# Recognition of a glycosyltransferase surface by a nanobody

A site built from loops and helices, with nonpolar side chains interspersed among charges and backbone groups, poses a problem of balance. A binder must cover the nonpolar surface while repaying the polar groups for the water it displaces. The target here is a glycosyltransferase from a Desulfobacterales bacterium, and the binder is a nanobody. All structures and binding outcomes are computed predictions, not measurements.

Target sequence: MNKVSIILPTIRRIKAERCIEAALKYKGSVDVEIVQGFDTNRIGAPKMIKRLVDKSSHDLVMFLGDDTIPREGYMDGALKAMATLPDGWGLVGLNDQLNDGELLATHWLADKRLLPLLDGEFFHTGYWHCFCDRELTIRCKELSRYVYAPNAIINHDHPMKTGHPLTGDYGRVYSKKWFDHDSNLLADRSRNEWA

Starting nanobody: QVQLVESGGGSVQAGGSLRLSCAASGSTVSKYNFGWFRQAPGKEREGVAALLTRGKTAYYADSVKGRFTVSLDNAKNTVYLQMNSLKPEDTALYYCAARPLGVSVSNLFDKFAYWGQGTQVTVSA

In silico complex, binder last:
């Protein structure tokens, strides 16, 4: 019997409730633990995910954003993809039907055995807002322990919102300054072999 | 860092067409996803088209779907917005924007870091 901890950093309580409802409805026979944390101080996904992973009970952890709605078969699809990796463990990128999952593990199923290989963090906590998933994906590909699961579908609830302000959900900090910070961090870490 | 310069705006009568260009410099268009935005007087800026450059998939706001087409020319390092069957409601300052491929989003019109100065489109009745 597979046991999975779902890591759910939350800033939007009502959206998170819909995510949890769908995640539990479609989990199949998997024993699921919901590890939810509210990011009231807006510390960001990398730090919240580290905190929630540290609190989680199971070796398999799944990161879901609070604005995602898992579809029927999402868990089984992710677990089947995991089984194709060397010795059956690594990182599985989920299909959010919006981002290129071959390039970006925006949401994922991971085995905690990755943590020693990633210096103890899935998303490097030096990132403010972006590129943490790009780094994670690149590092797991270099380890030959990344696979994209197109059948593990988790929809975003508003992927085509056009009247949105020029900022994202954390948009007050999506200035050129924060983008430059995270972009430079990715480049520097890549040049230094992720040290 | 990519710099973006829009051109091709102007005045046209309703039913007419315009093609906007977004010339990129300092980097190649193949490293970014692109968006076209517009802002009419007294209104908030809104996304009208998005181009996911890998796979060349385009998305459109309902108000422009079927009338506007976004495309990309790698050789000219330029993104285009073809605007057909123009209406007075399309009158706005139009912006091109870029988002690096390594930036994930929850919405197609989020997280654009690089912006042009805009080009005016005026559609008279």
């Amino acid at each position: 019997m597979n046991k999975v901890s779902i890591i759910l950093p939350t800033i939007r309580r009502i959206k998170a409730e819909r995510c949890i409802e769908a995640a539990l409805k479609y989990k199949g026979s998997v024993d699921v633990e919901i590890v939810q944390g509210f990011d009231t101080n807006r510390i960001g996904a990398p730090k919240m995910i580290k905190r929630l992973v540290d609190k989680s009970s199971h070796d398999l952890v799944m990161f879901l954003g609070d604005d995602t709605i898992p579809r029927e078969g999402y868990m089984d699809g992710a677990l089947k993809a995991m089984a194709t990796l060397p010795d059956g463990w690594g990182l599985v990128g989920l299909n959010d039907q919006l981002n290129d999952g071959e390039l970006l593990a925006t949401h994922w199923l991971a085995d905690k055995r990755l943590l020693p290989l990633l210096d103890g963090e899935f998303f490097h906590t030096g990132y403010w807002h972006c590129f943490c998933d790009r780094e994670l994906t690149i590092r797991c590909k270099e380890l030959s322990r990344y696979v994209y699961a197109p059948n593990a579908i988790i929809n975003h609830d508003h992927p085509m919102k056009t009247g949105h302000p020029l900022t994202g959900d954390y948009g007050r900090v999506y200035s050129k300054k924060w983008f430059d910070h995270d972009s430079n961090l990715l480049a520097d870490r890549s040049r230094n072999e992720w040290a | 860092q990519v710099q973006l310069v829009e051109s091709g705006g102007g005045s046209v009568q309703a039913g007419g067409s315009l093609r906007l260009s977004c010339a990129a410099s300092g980097s190649t268009v193949s490293k970014y996803n692109f968006g076209w935005f517009r802002q009419a007087p007294g209104k908030e800026r809104e996304g009208v088209a998005a181009l996911l450059t890998r796979g060349k998939t385009a998305y459109y706001a309902d108000s422009v779907k079927g009338r506007f087409t976004v495309s990309l020319d790698n050789a000219k390092n330029t993104v285009y917005l073809q605007m057909n069957s123009l209406k007075p409601e399309d009158t706005a300052l139009y912006y091109c924007a870029a988002r690096p491929l390594g930036v994930s989003v929850s919405n197609l019109f989020d997280k654009f870091a690089y912006w042009g100065q805009g080009t005016q489109v005026t559609v008279s009745a």

Numbering is sequential along each chain, not by an antibody scheme. Residues belong to the nanobody unless assigned to the target. Each variant is made from, and compared with, the best design so far.

## The far end of CDR3 and its CDR2 neighbors

The first variant combines Ser106 to Gly, Phe109 to Leu and Asp110 to Ser. Ser106 hydrogen-bonds to target Asp67, Phe109 rests on target Thr162, and Asp110 grazes target His164. The model suggests much looser binding and finds no reliable pose. Lost bonding, reduced packing or added flexibility could each contribute.

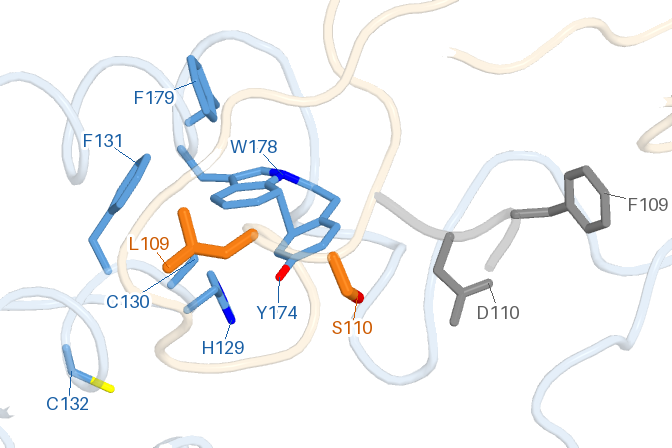
Asp110 to Ser and Phe109 to Leu, overlaid on the earlier pose with target Phe131, Tyr174 and Phe179 (old side chains gray, new orange, target blue). In every panel, a dashed line is a polar contact in that particular model; the text goes by what most predictions agree on, which may be fewer bonds.

In CDR2, Leu52 to Phe and Tyr59 to Asn replace a light touch on target Leu98 and packing on target Met160. Predicted binding deteriorates sharply. Without a dependable pose, crowding by the new ring is only a conjecture.

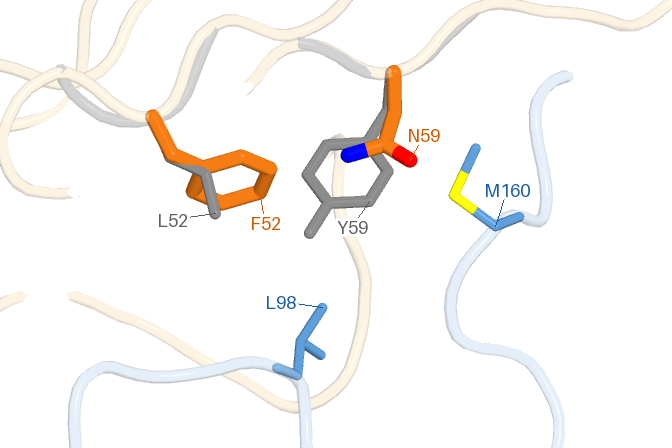
Tyr59 to Asn and Leu52 to Phe, overlaid on the earlier pose with target Leu98 and Met160.

Tyr59 to Asp alone removes the same ring from target Met160. This variant behaves in the model as an equivalent binder and is not kept. Aspartate scarcely reaches the methionine, Asn107 loses its bond to target His158, and Arg45 nears the like-charged target Arg172. The ring seems dispensable, which casts suspicion on Phe52 in the preceding variant.

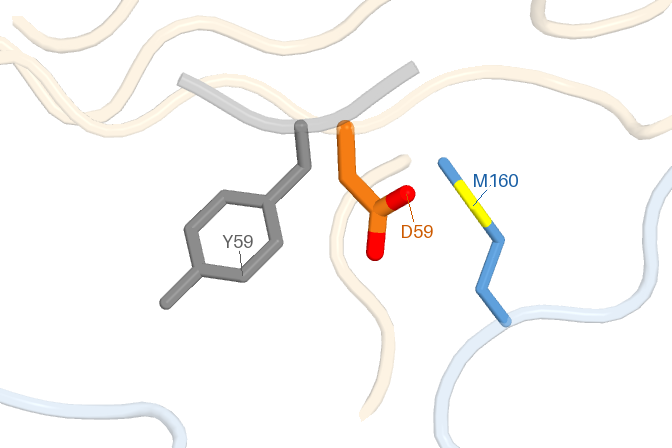
Tyr59 to Asp beside target Met160.

Tyr114 to Ala trims a CDR3 ring that lies against target Phe179. No appreciable effect on affinity is expected, and the starting design stands. Alanine makes no lasting contact, but other CDR3 residues also cover Phe179 and may make the tyrosine redundant.

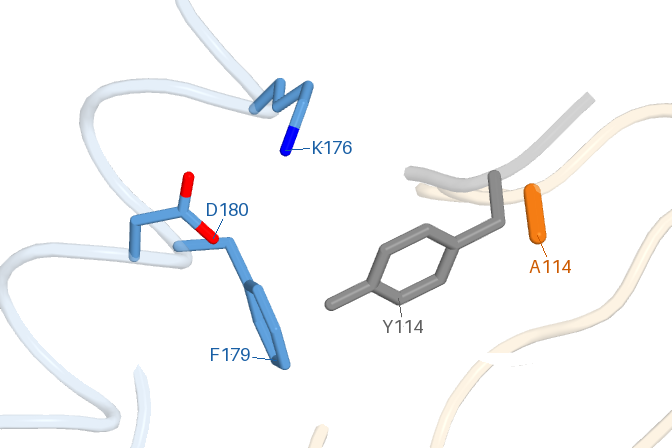
Tyr114 to Ala near target Lys176, Phe179 and Asp180.

Leu52 to Ala accompanies Val105 to Ile. Leu52 brushes target Leu98, while Val105 packs on it and bonds through its backbone to target Asn99. The modeled complex suggests looser binding. Ile105 keeps both contacts, but Ala52 loses touch and Asn107 gives up its bonds to the backbone of target His158 and Lys161. Either replacement may have shifted CDR3.

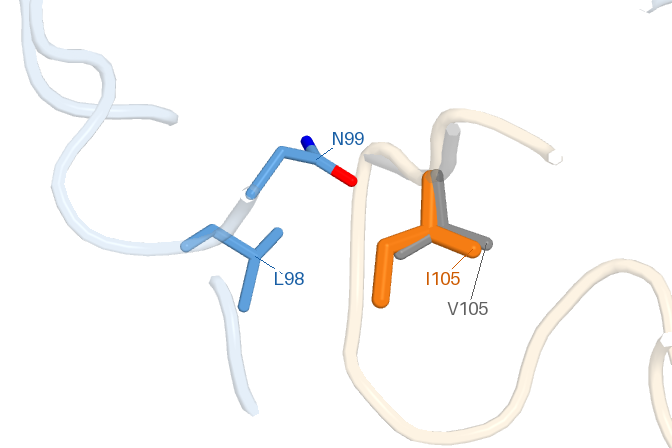
Val105 to Ile beside target Leu98 and Asn99.

## The center of CDR3

The next variant joins Ser104 to Pro, Asn107 to Ser and Ala113 to Gln. Ser104 touches target Thr106 and hydrogen-bonds to target Asp133, Asn107 bonds to the target backbone, and Ala113 meets target Phe179. Predicted binding falls steeply, with no trustworthy pose. Serine may be too short to stand in for asparagine, and proline may distort the loop.

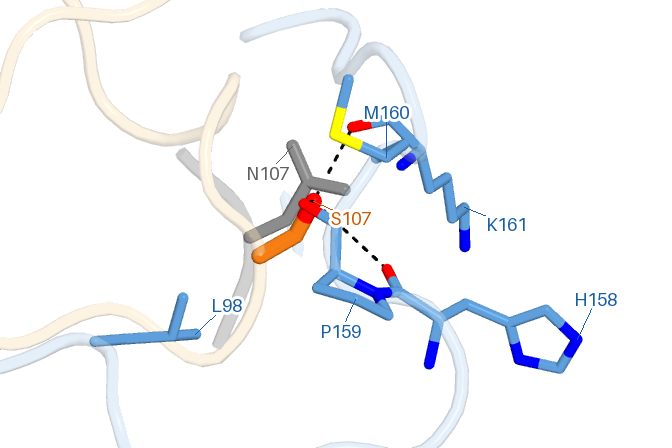
Asn107 to Ser beside target His158, Pro159, Met160 and Lys161.

Val103 to Phe enlarges a residue lodged against target Phe131 and Phe179, while Asp110 to His alters one at the edge of target His164. The variant is modeled as a severely compromised binder of uncertain placement. A third ring may not fit beside the two phenylalanines, though the lost charge could also matter.

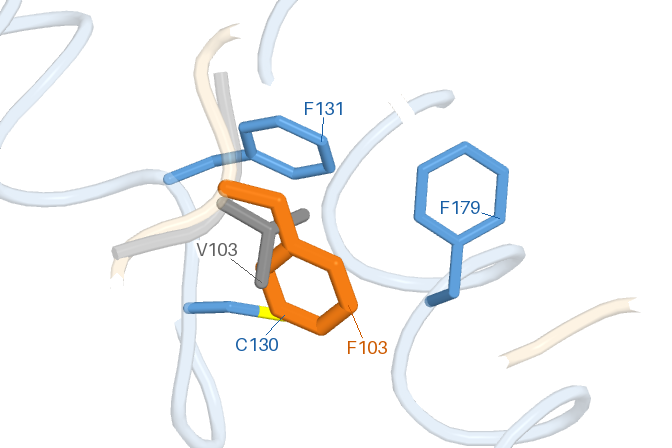
Val103 to Phe with target Cys130, Phe131 and Phe179.

Leu101 to Val, Ser104 to Gln and Asn107 to Ile change a glancing contact with target Leu103 and Leu104 and the two hydrogen-bonding side chains described above. The expected effect on affinity is strongly detrimental. No clear pose emerges, but isoleucine cannot supply the side-chain hydrogen bonds of asparagine.

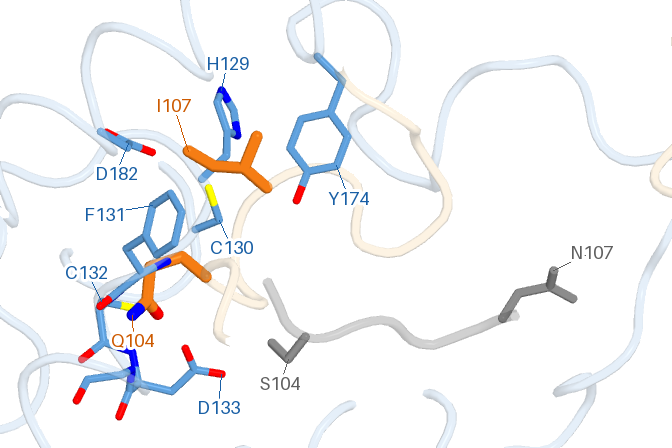
Asn107 to Ile and Ser104 to Gln, overlaid on the earlier pose with target Phe131, Asp133 and Arg134.

Gly102 to Leu adds bulk where glycine skims target Leu104, Phe131, Asp133 and Arg134, and Ser104 to Gly removes the hydroxyl bonded to target Asp133. The model suggests far looser binding, without a settled pose. Moving the flexible glycine along the loop may change its preferred shape.

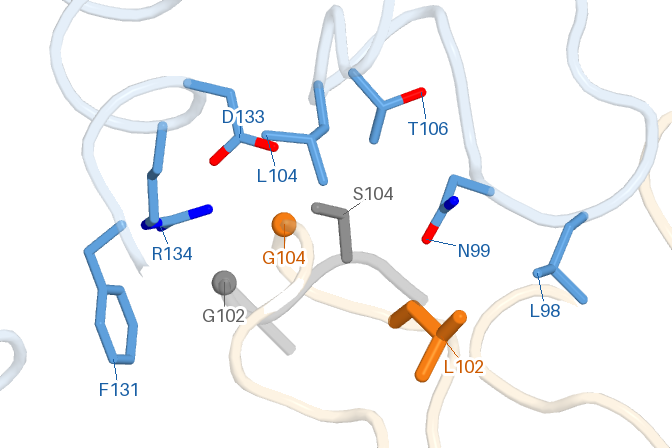
Ser104 to Gly and Gly102 to Leu near target Thr106, Phe131, Asp133 and Arg134.

## The aromatic patch and adjoining loops

Ala113 to Leu lengthens a side chain that meets only target Phe179. Predicted binding improves, and this becomes the best design so far. Leucine spans target Tyr174, Ser175 and Phe179, although Tyr114 leaves Phe179 and Ser104 leaves target Thr106. The gain belongs to this single replacement and probably reflects greater burial of nonpolar surface.

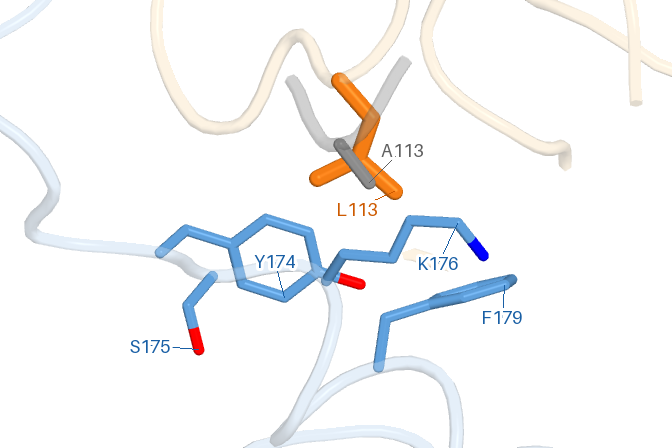
Ala113 to Leu against target Tyr174, Ser175, Lys176 and Phe179.

Gly102 to Glu, Val103 to Phe and Leu113 to Asp all alter residues facing target Phe131 or Phe179. The variant behaves computationally as a much poorer binder, with no credible pose. Burying carboxylates against rings is costly, and Phe103 may again cause crowding.

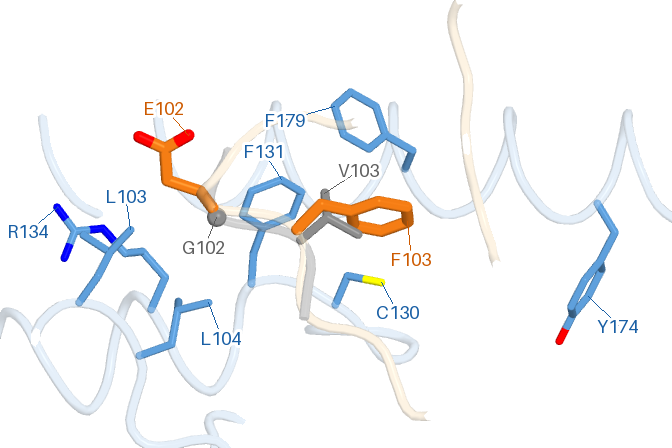
Val103 to Phe and Gly102 to Glu near target Phe131, Arg134 and Phe179.

Pro100 to Asp, Val105 to Pro and Leu113 to Gln replace, respectively, a contact with target Phe179, the residue bonded to target Asn99, and the newly added leucine. The expected effect on affinity is detrimental. Yet Asp100 touches target Phe131 and Phe179, Pro105 keeps the backbone bond, and Gln113 hydrogen-bonds to target Tyr174. The contacts do not explain the loss, though glutamine may suit the rings less well than leucine.

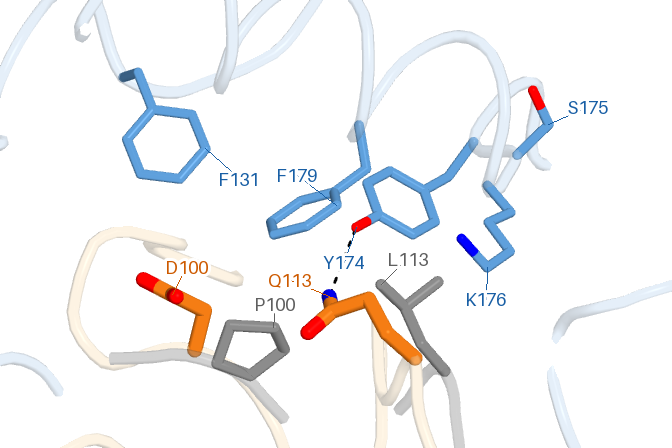
Leu113 to Gln and Pro100 to Asp with target Phe131, Tyr174 and Phe179.

Val103 to Ala shrinks the residue on target Phe131 and Phe179, and Lys111 to Arg changes one lying along target Tyr174. The model suggests much looser binding and cannot place the nanobody reliably. Alanine may leave a gap against the phenylalanines.

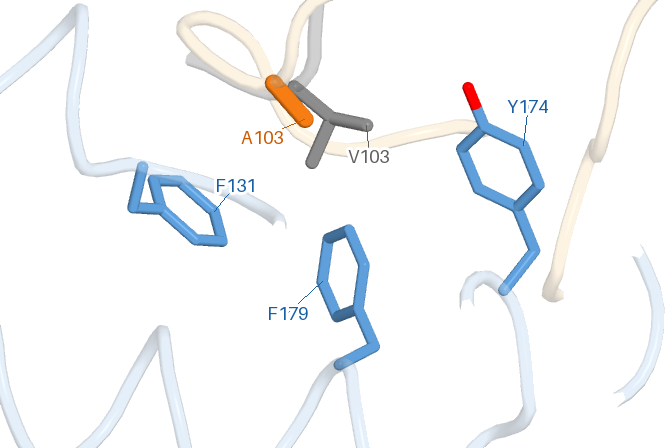
Val103 to Ala near target Phe131, Tyr174 and Phe179.

Val105 to Tyr and Asn107 to Thr alter the residues bonded to target Asn99 and to target His158 and Lys161. Predicted binding deteriorates greatly, leaving the pose unresolved. Tyrosine may be too large, or threonine unable to reach the target backbone.

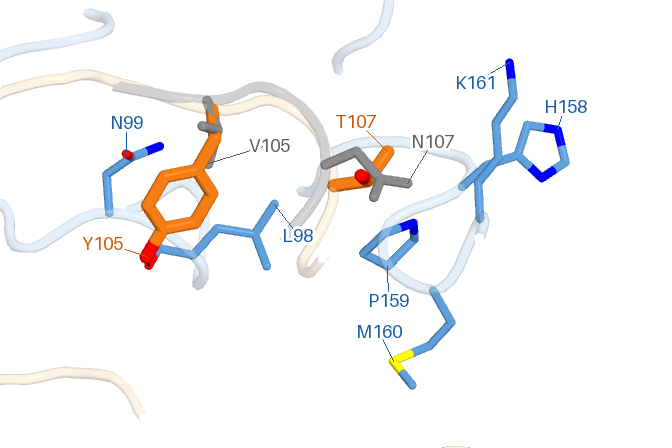
Val105 to Tyr and Asn107 to Thr with target Leu98, Asn99, His158 and Lys161.

Gly55 to Leu, at a CDR2 position without steady contact, is paired with Lys111 to Arg, on target Tyr174. The variant is modeled as an improved binder, and both replacements are carried forward. Leu55 reaches target Asp100, and Arg111 stays on the tyrosine. Either could account for the gain, but tolerance of arginine here points to Ala103 as the earlier liability.

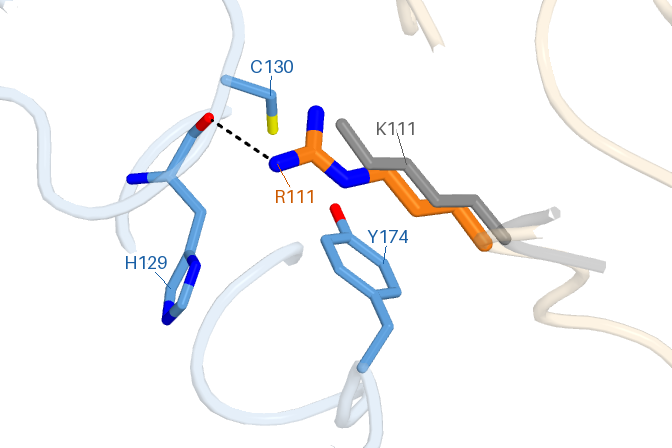
Lys111 to Arg with target His129, Cys130 and Tyr174.

Val103 to Pro alone alters the contact with target Phe131 and Phe179. The expected effect on affinity is strongly detrimental. Proline retains both contacts and adds target Cys130, but Asn107 and Leu108 lose their bonds to target His158 and Pro159, and Tyr59 leaves target Met160. Its rigid backbone probably displaces the rest of the loop.

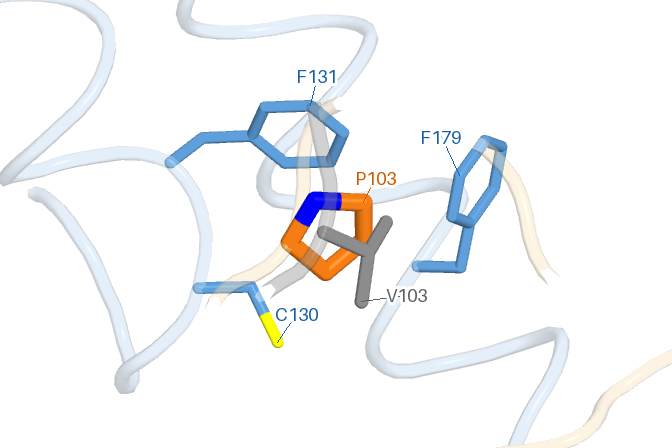
Val103 to Pro against target Cys130, Phe131 and Phe179.

Pro100 to Asp, Gly102 to Leu and Ser104 to Ala revisit the contact with target Phe179, the glycine skimming target Phe131, and the bond to target Asp133. The modeled complex suggests tighter binding, and all three are kept. Asp100 stays on Phe179, Ala104 gives up the hydrogen bond, and Leu102 packs on target Leu103, Phe131 and Arg134. That packing is a plausible but unisolated cause. Leu102 fared badly alongside Gly104, so its value may depend on its neighbors.

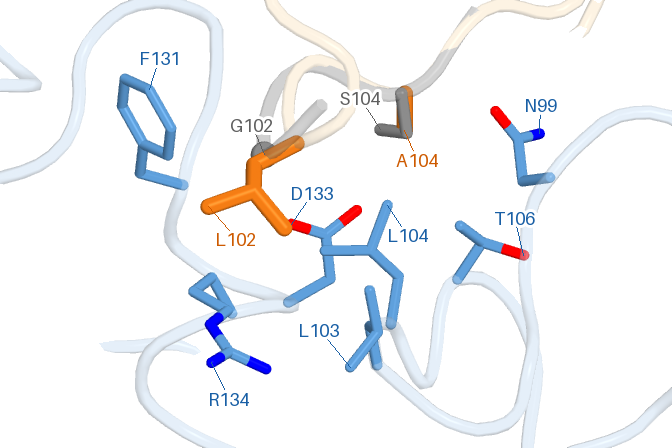
Gly102 to Leu and Ser104 to Ala with target Leu103, Phe131, Asp133 and Arg134.

## The assembled interface

The last variant is the best overall, with a confidently modeled interface and far better predicted binding than the start. It carries Leu55, Asp100, Leu102, Ala104, Arg111 and Leu113.

Final nanobody: QVQLVESGGGSVQAGGSLRLSCAASGSTVSKYNFGWFRQAPGKEREGVAALLTRLKTAYYADSVKGRFTVSLDNAKNTVYLQMNSLKPEDTALYYCAARDLLVAVSNLFDRFLYWGQGTQVTVSA

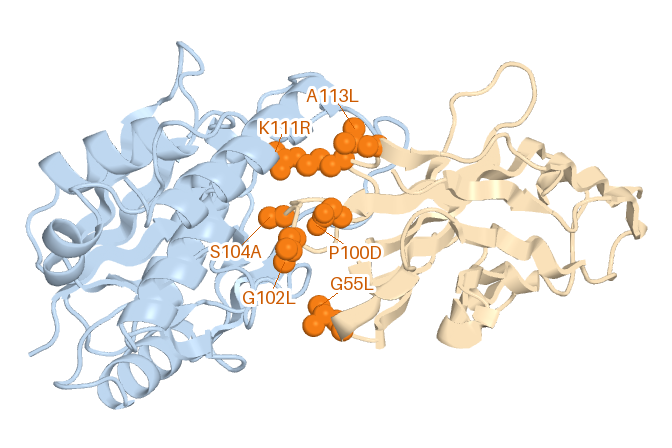
The final complex, with the target pale blue, the nanobody pale orange and replaced side chains as orange spheres.

The predictions favor a CDR3 that joins aliphatic packing to backbone hydrogen bonding. The target's Phe131, Tyr174 and Phe179 are best served by valine at 103 and leucine at 113, and probably by leucine at 102 with alanine at 104. Arg111 lies on target Tyr174 and hydrogen-bonds to target His129. The target's His158 to Lys161 stretch is held by the Asn107 amide and the Leu108 backbone, with Leu108 and Phe109 covering target Met160, while the Val105 backbone bonds to target Asn99. In CDR2, Arg54 forms a salt bridge with target Asp100, and Leu55 packs on the same residue.

The rings of Tyr59 and Tyr114 appear individually expendable. The predictions disfavor proline at 103 most directly. On the weaker evidence of combined replacements, they also disfavor resizing Val103, replacing Leu52 or Asn107, and placing polar side chains at 113.